Researcher: The target is a winged helix-turn-helix transcriptional regulator from Rhizobiaceae, possibly one domain of it: MNEASRECLEQAPCACLKTDYPVSFAIFALARSHRAKAATMLADIGLFPGQEILLMQLAEQDGKPQKSLCESIGLDHSTVAKSVARLERDGLIERRKCPEDGRVSQVHLTIRGREMTDAIARVWADLERQTVRDLTAEERERLIAVTKKILRNTAPPAEEDDAGVCATLSTLA

The starting minibinder is: GGSLEVGEDALKFTIENEEEGLRVIFEVPKKLSLQEKYAEIKQVFTQVAAKNPDYDYEKIEDMYDMAADLVEAQ

Predicted starting complex, target first:
Amino acid sequence: MNEASRECLEQAPCACLKTDYPVSFAIFALARSHRAKAATMLADIGLFPGQEILLMQLAEQDGKPQKSLCESIGLDHSTVAKSVARLERDGLIERRKCPEDGRVSQVHLTIRGREMTDAIARVWADLERQTVRDLTAEERERLIAVTKKILRNTAPPAEEDDAGVCATLSTLA
Amino acid sequence: GGSLEVGEDALKFTIENEEEGLRVIFEVPKKLSLQEKYAEIKQVFTQVAAKNPDYDYEKIEDMYDMAADLVEAQ
């Protein structure tokens, strides 16, 4: 009987945010709700949030050096090493030494890892379908367009190449 | 910290993370293979993460590591 006890302070009251800053509240509530739904669906296939990103990188290009994963995901080496060790313990990946340079570790999906990437794809397809339920095509297009405008308004001024930022944001909630 | 009590048919875990104020108590059948035990333990902690979206997921993953380490030492 698994029971988590809550000793942490609750987050600041949402009533002021909803009333006084309705767009900020909508963004916060939507992101939190969508993330929680994704976490539930990933848990049903036995994954912590964030693990799906690393596995899908390997589905795209198997056998990546661990350094290459760090660059693709935008995380430091120690964080990626921890994730790789966990996924290897789980039997989803395995590390192999590069035959040309024994100092380089290459990360490969196992058979179970490849099956998991298929399951991840089904989770994301189902999540997308649930997310857009009862939205018209016009509403979906408007949501994407408005979101892009907001992202431009809130983007940091220094980095305009979104590839690194997207990888960083995809690692944890 | 974590502890493991070996029962007749089950391994009983108590896993705590004082930083998050979280204690998880659960059982895993003894007859499972090591890989199956990892899967059972992982299912417990992925569900904890799903039910607690405001927690730091890495801290919950660390709790999984503690439980998995205990069964490996068994």

Modeller: All structures and outcomes here come from computed predictions rather than measurements.

Researcher: With valine in place of the binder's Glu20, leucine in place of Ile25, aspartate in place of Glu61 and threonine in place of Asp62, how does the design compare with the starting reference?

Modeller: It is predicted to bind worse, so the reference stays. In the reference's second helix, Glu61 rests against the target's Phe48 and forms a salt bridge with its Arg86, while Asp62 pairs with its Lys82 and Arg86. The variant has no reliable placement. Shortening one acid and removing the other may be responsible, since loop position 20 and strand position 25 have no lasting target contact.

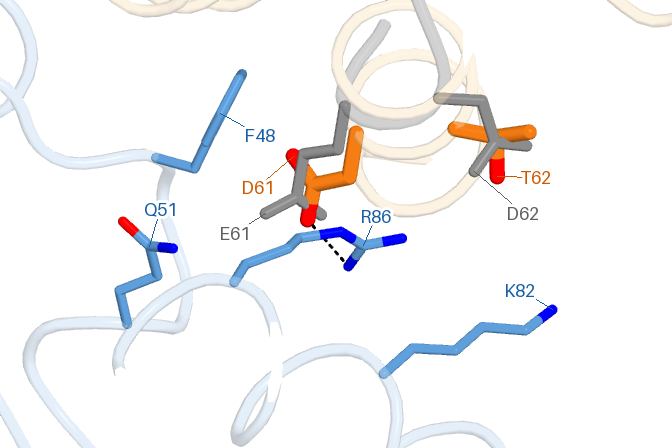
Aspartate at 61 and threonine at 62 near target Phe48, Lys82 and Arg86, with old side chains gray, new ones orange and target residues blue. In every panel, a dashed line is a polar contact in that particular model; a bond that most other predictions lack is treated as absent in the text.

Researcher: Should I prioritize valine in place of Thr46?

Modeller: Yes, predicted binding rises, and this becomes the reference. Thr46, in the first helix, lies against the target's Ala43, Leu47 and Phe48. Valine keeps those contacts and adds target Gly46, while binder Ala49 gains Phe48 and Ala50 loses target Thr40. Valine has threonine's shape with a methyl replacing the hydroxyl, which probably suits this nonpolar patch.

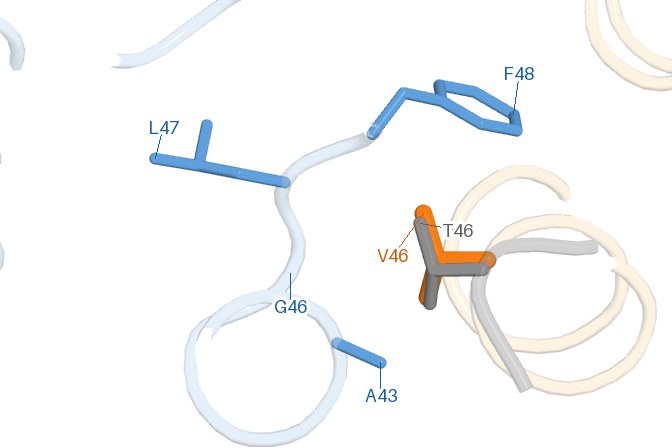
Valine at 46 beside target Ala43, Gly46, Leu47 and Phe48.

Researcher: If I introduce phenylalanine in place of Tyr57, aspartate in place of Glu58, tryptophan in place of Glu61 and arginine in place of Asp62, does binding go down?

Modeller: Yes, it drops sharply in the prediction, and the reference stands. Tyr57 only grazes target Pro49, but the three acids of the second helix pair with target Arg86, and Glu58 and Asp62 also with Lys82. The variant cannot be positioned with confidence. Arginine facing positive charges and bulky tryptophan are plausible culprits, though neither is isolated.

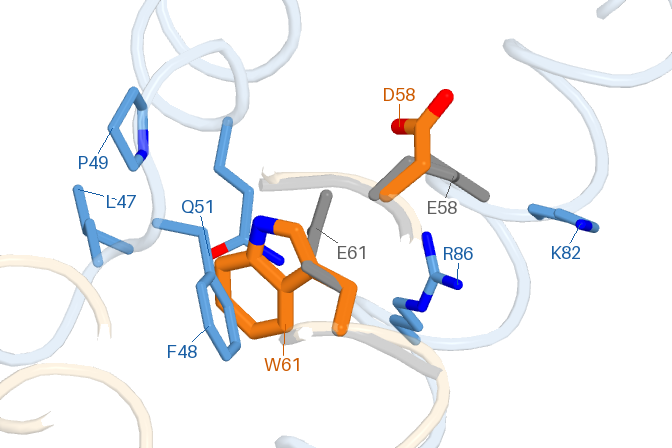
Tryptophan at 61 and aspartate at 58, laid onto the earlier design's pose, near target Phe48, Lys82 and Arg86.

Researcher: What consequence does glutamine in place of Glu61 have, together with valine in place of Ala68?

Modeller: Modelled binding becomes stronger, and both carry forward. Gln61 gives up the salt bridge to target Arg86 but still lies against it and Phe48, so glutamate's length may matter more than its charge. Val68, further along the helix, offers more nonpolar surface to target Arg89, which alanine already touches. Nearby contacts shift, and binder Asp69 loses its salt bridge to Arg89. Either replacement could supply the gain.

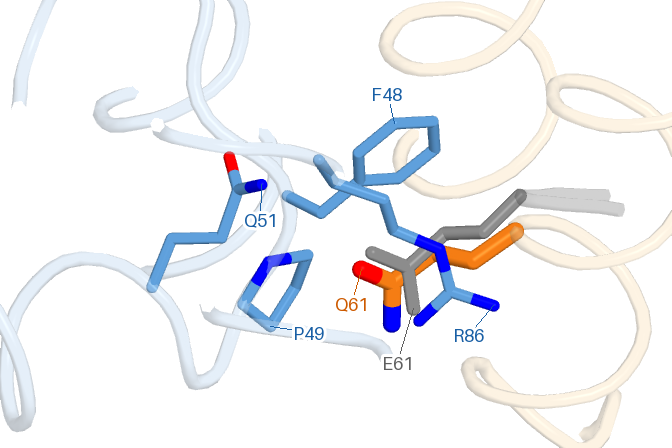
Glutamine at 61 near target Phe48, Pro49, Gln51 and Arg86.

Researcher: How does serine in place of Tyr57, with aspartate in place of Tyr64, compare with the reference?

Modeller: It is expected to bind better and becomes the reference. Ser57 still touches target Pro49. Tyr64, also in the second helix, lies against target Phe48 and Arg89 and hydrogen-bonds to its Asp90. Aspartate keeps the Phe48 contact and trades that hydrogen bond for a salt bridge with Arg89. An acid plausibly suits this basic surface, although serine may contribute.

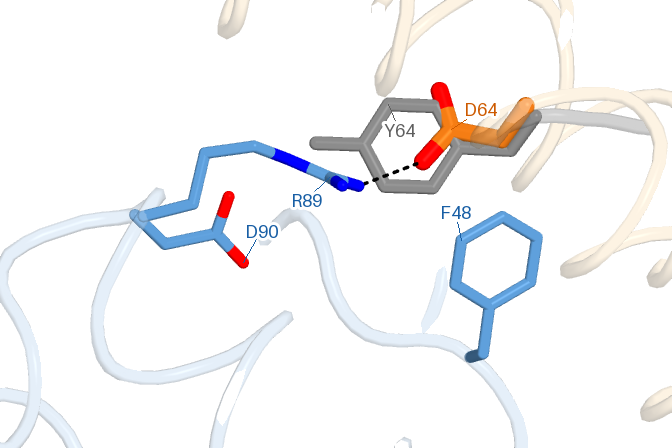
Aspartate at 64 near target Phe48, Arg89 and Asp90.

Researcher: Should I prioritize isoleucine in place of Val28 with glutamate in place of Met66?

Modeller: There is no particular reason to, as predicted binding is about the same, and neither is kept. Position 28 is in the third strand and 66 in the second helix, and neither holds a target contact before or after.

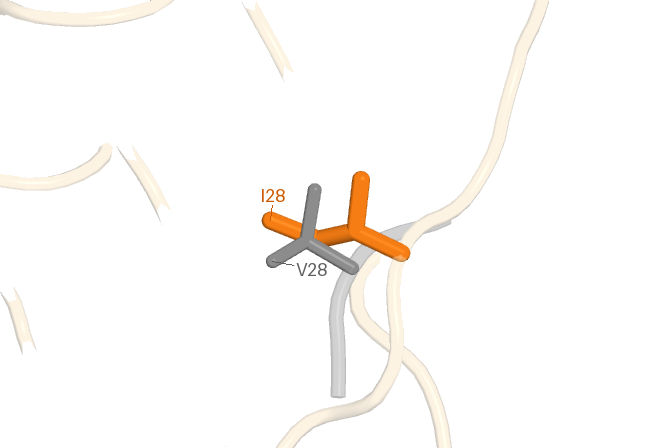
Isoleucine at 28, with no target residue close enough to draw.

Researcher: Does binding go down with tyrosine in place of Phe45 and isoleucine in place of Ala50?

Modeller: Yes, the computed drop is large, so both are discarded. In the first helix, Tyr45 meets target Phe48 as phenylalanine does. Ala50 skims the target's Ala39, Thr40 and Ala43, whereas isoleucine presses on Ala43. Binder Ala49 loses Phe48, and binder Pro53 loses target Ala36. The larger side chain may prop the surfaces apart, or tyrosine's hydroxyl may be poorly accommodated.

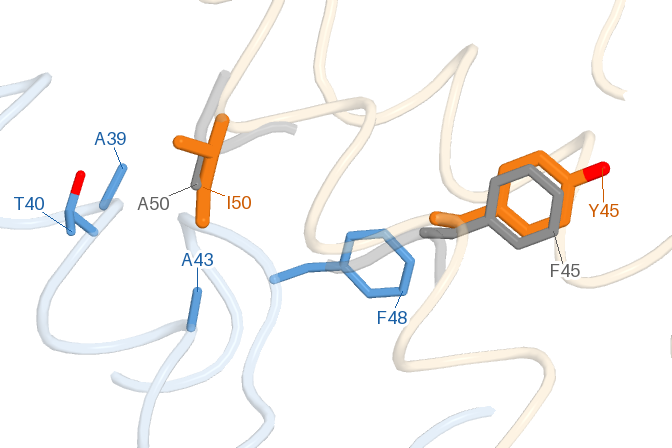
Isoleucine at 50 and tyrosine at 45 near target Ala39, Thr40, Ala43 and Phe48.

Researcher: What follows from methionine in place of Lys42 and tyrosine in place of Asp64?

Modeller: Predicted binding becomes much weaker, and the reference stays. Lys42, in the first helix, hydrogen-bonds to the target's Gly46 backbone and Gln51, forms a salt bridge with its Asp90 and lies against Phe48. Methionine, lacking the charged amine, retains only Phe48. Tyr64 regains its hydrogen bond to Asp90 but forfeits the Arg89 salt bridge. Earlier references tolerate that tyrosine, so the lysine is the likelier major loss.

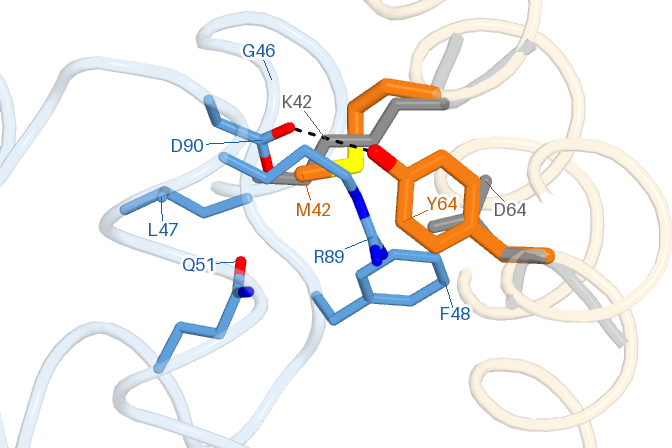
Methionine at 42 and tyrosine at 64 near target Gly46, Phe48, Gln51, Arg89 and Asp90.

Researcher: How does the binder compare with leucine in place of Ala49 and serine in place of Ala50?

Modeller: It is modelled to bind worse, and the alanines stay. Ala49, in the first helix, touches target Phe48, but leucine meets target Pro49 instead, and binder Ser57 loses that proline. Ser50 brushes the same residues as alanine. Leucine may crowd this corner, though serine's added polarity could also cost something.

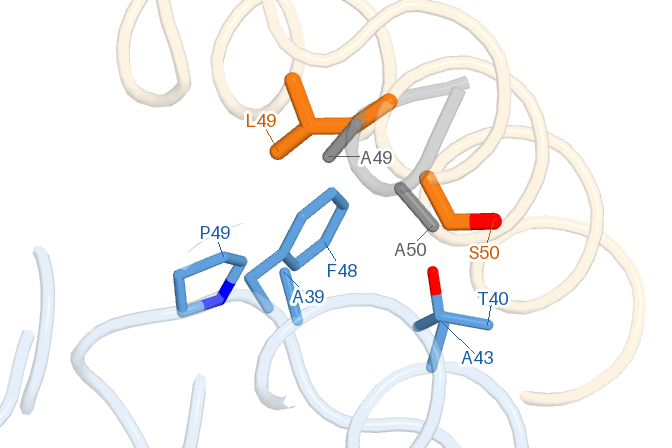
Leucine at 49 and serine at 50 near target Ala39, Thr40, Ala43, Phe48 and Pro49.

Researcher: Should I prioritize phenylalanine in place of Tyr38, alanine in place of Tyr55, lysine in place of Glu72 and leucine in place of Gln74?

Modeller: Yes, expected binding rises, and all four enter the reference. Phe38, in the first helix, lies against target Arg89 as tyrosine does. Lys72, in the second, just brushes Arg89, where glutamate by now has no lasting contact. Loop positions 55 and 74 stay off the target, but binder Asp54 gains a salt bridge with target Arg35. That may help, though the contacts do not single out a replacement.

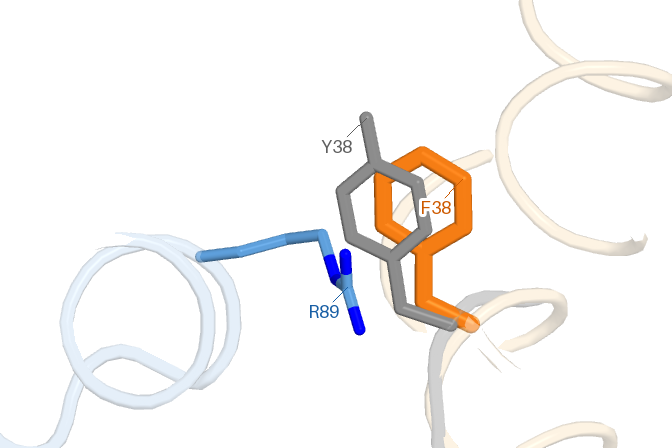
Phenylalanine at 38 beside target Arg89.

Researcher: If I introduce lysine in place of Gln35 and glutamate in place of Met66, does binding go down?

Modeller: Yes, it falls steeply in the prediction, so neither is adopted. Gln35, in the first helix, lightly touches target Arg89, Met66 has no stable contact, and the variant finds no dependable pose. Glu66 appears harmless in the earlier design with Ile28, which points tentatively to repulsion between Lys35 and Arg89.

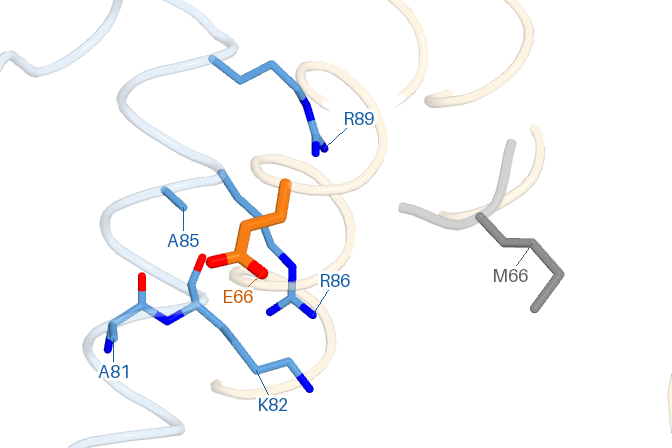
Glutamate at 66, laid onto the earlier design's pose, near target Lys82, Ala85, Arg86 and Arg89.

Researcher: What is the consequence of valine in place of Ile25 and lysine in place of Leu34?

Modeller: Essentially none for computed binding, and the reference is retained. Neither position, in the third strand and first helix respectively, engages the target before or after. Binder Gln61 gains a hydrogen bond to target Arg86 without evident benefit.

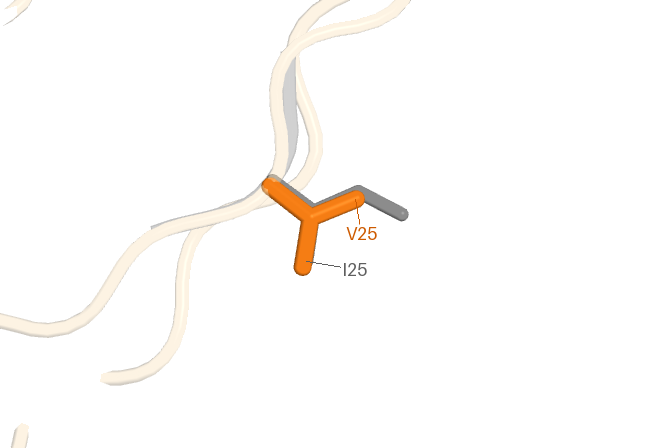
Valine at 25, with no target residue near enough to show.

Researcher: How does methionine in place of Ile60, with histidine in place of Asp64, compare?

Modeller: It is predicted to bind worse, so neither carries forward. In the second helix, methionine contacts target Phe48 more fully than isoleucine. Histidine keeps Phe48 but loses the Arg89 salt bridge. Binder Lys42 also loses its hydrogen bonds to the target's Gly46 backbone and Gln51. These polar losses seem to outweigh the extra packing.

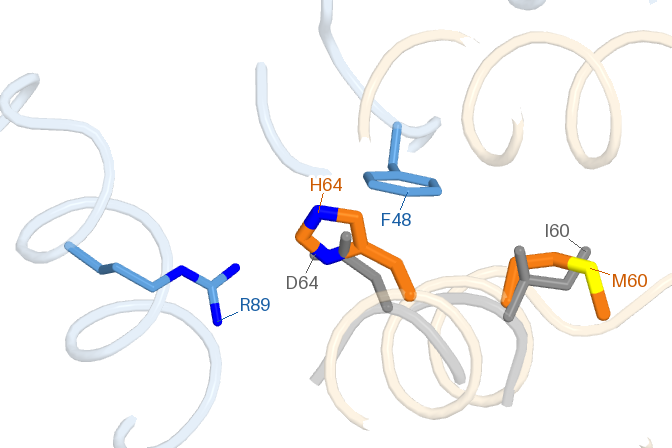
Histidine at 64 and methionine at 60 near target Phe48 and Arg89.

Researcher: Should I prioritize arginine in place of Glu58 with alanine in place of Asp65?

Modeller: No, modelled binding falls a long way, and the reference holds. Glu58 pairs with the target's Lys82 and Arg86, and Asp65 with its Arg86 and Arg89. Arg58 merely grazes target Thr79 and Arg86, Ala65 hardly reaches Arg89, and binder Asp62 loses Lys82. The second helix probably needs its negative charge here.

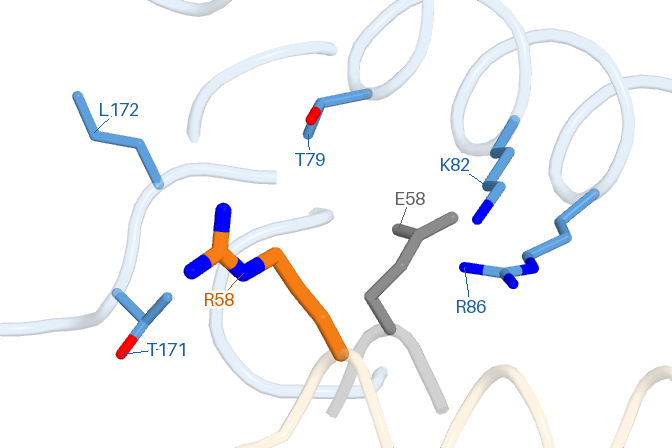
Arginine at 58 near target Thr79, Lys82 and Arg86.

Researcher: Does binding go down with lysine in place of Glu58 alone?

Modeller: Yes, the predicted fall is large, so glutamate stays. Lysine loses the salt bridges to target Lys82 and Arg86 and only brushes the latter. This isolates position 58: reversing its charge is enough, presumably because attraction becomes repulsion.

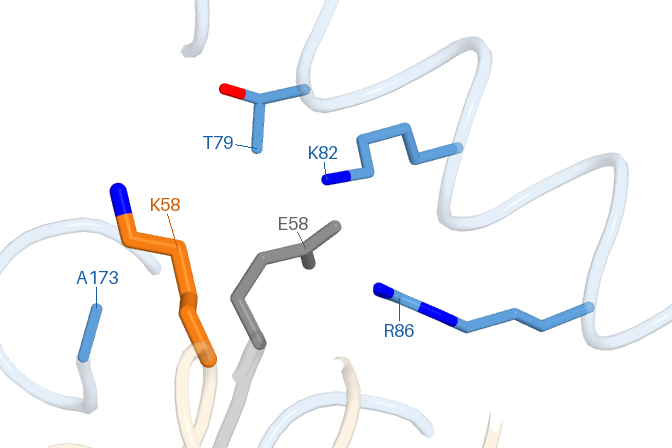
Lysine at 58 near target Thr79, Lys82 and Arg86.

Researcher: Which design is best overall?

Modeller: The one carrying Phe38, Val46, Ala55, Ser57, Gln61, Asp64, Val68, Lys72 and Leu74. It is predicted to bind far better than the start, with a confidently modelled interface: GGSLEVGEDALKFTIENEEEGLRVIFEVPKKLSLQEKFAEIKQVFVQVAAKNPDADSEKIQDMDDMAVDLVKAL

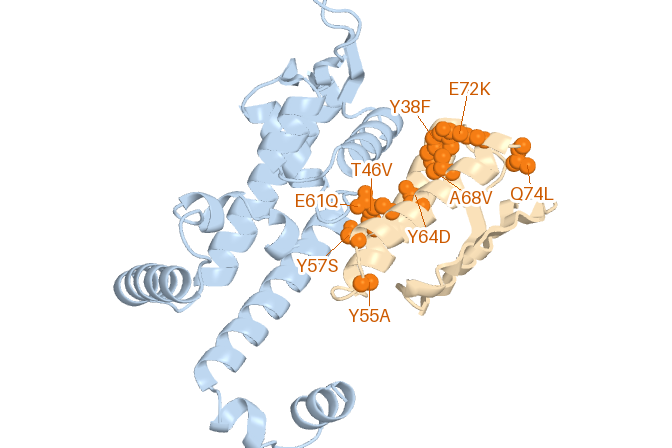
The whole final complex, target pale blue and binder pale orange, with side chains that differ from the start as orange spheres.

Researcher: What does this target want from a binder?

Modeller: The predictions favor acids at binder positions 58, 62, 64 and 65, facing the target's Lys82, Arg86 and Arg89, and at 54, facing its Arg32 and Arg35. They favor lysine at 42 for the target's Gly46 backbone, Gln51 and Asp90. Around target Phe48, the preferred set is binder Phe45, Val46, a small Ala49 and a long, neutral Gln61, with Ser57 against target Pro49 and nonpolar Phe38 and Val68 against Arg89.

They disfavor positive charge at 58, and probably at 35 and 62, as well as removing Lys42 or enlarging the alanines at 49 and 50. Only the replacements at 46 and 58 are seen alone, so the other preferences are less certain.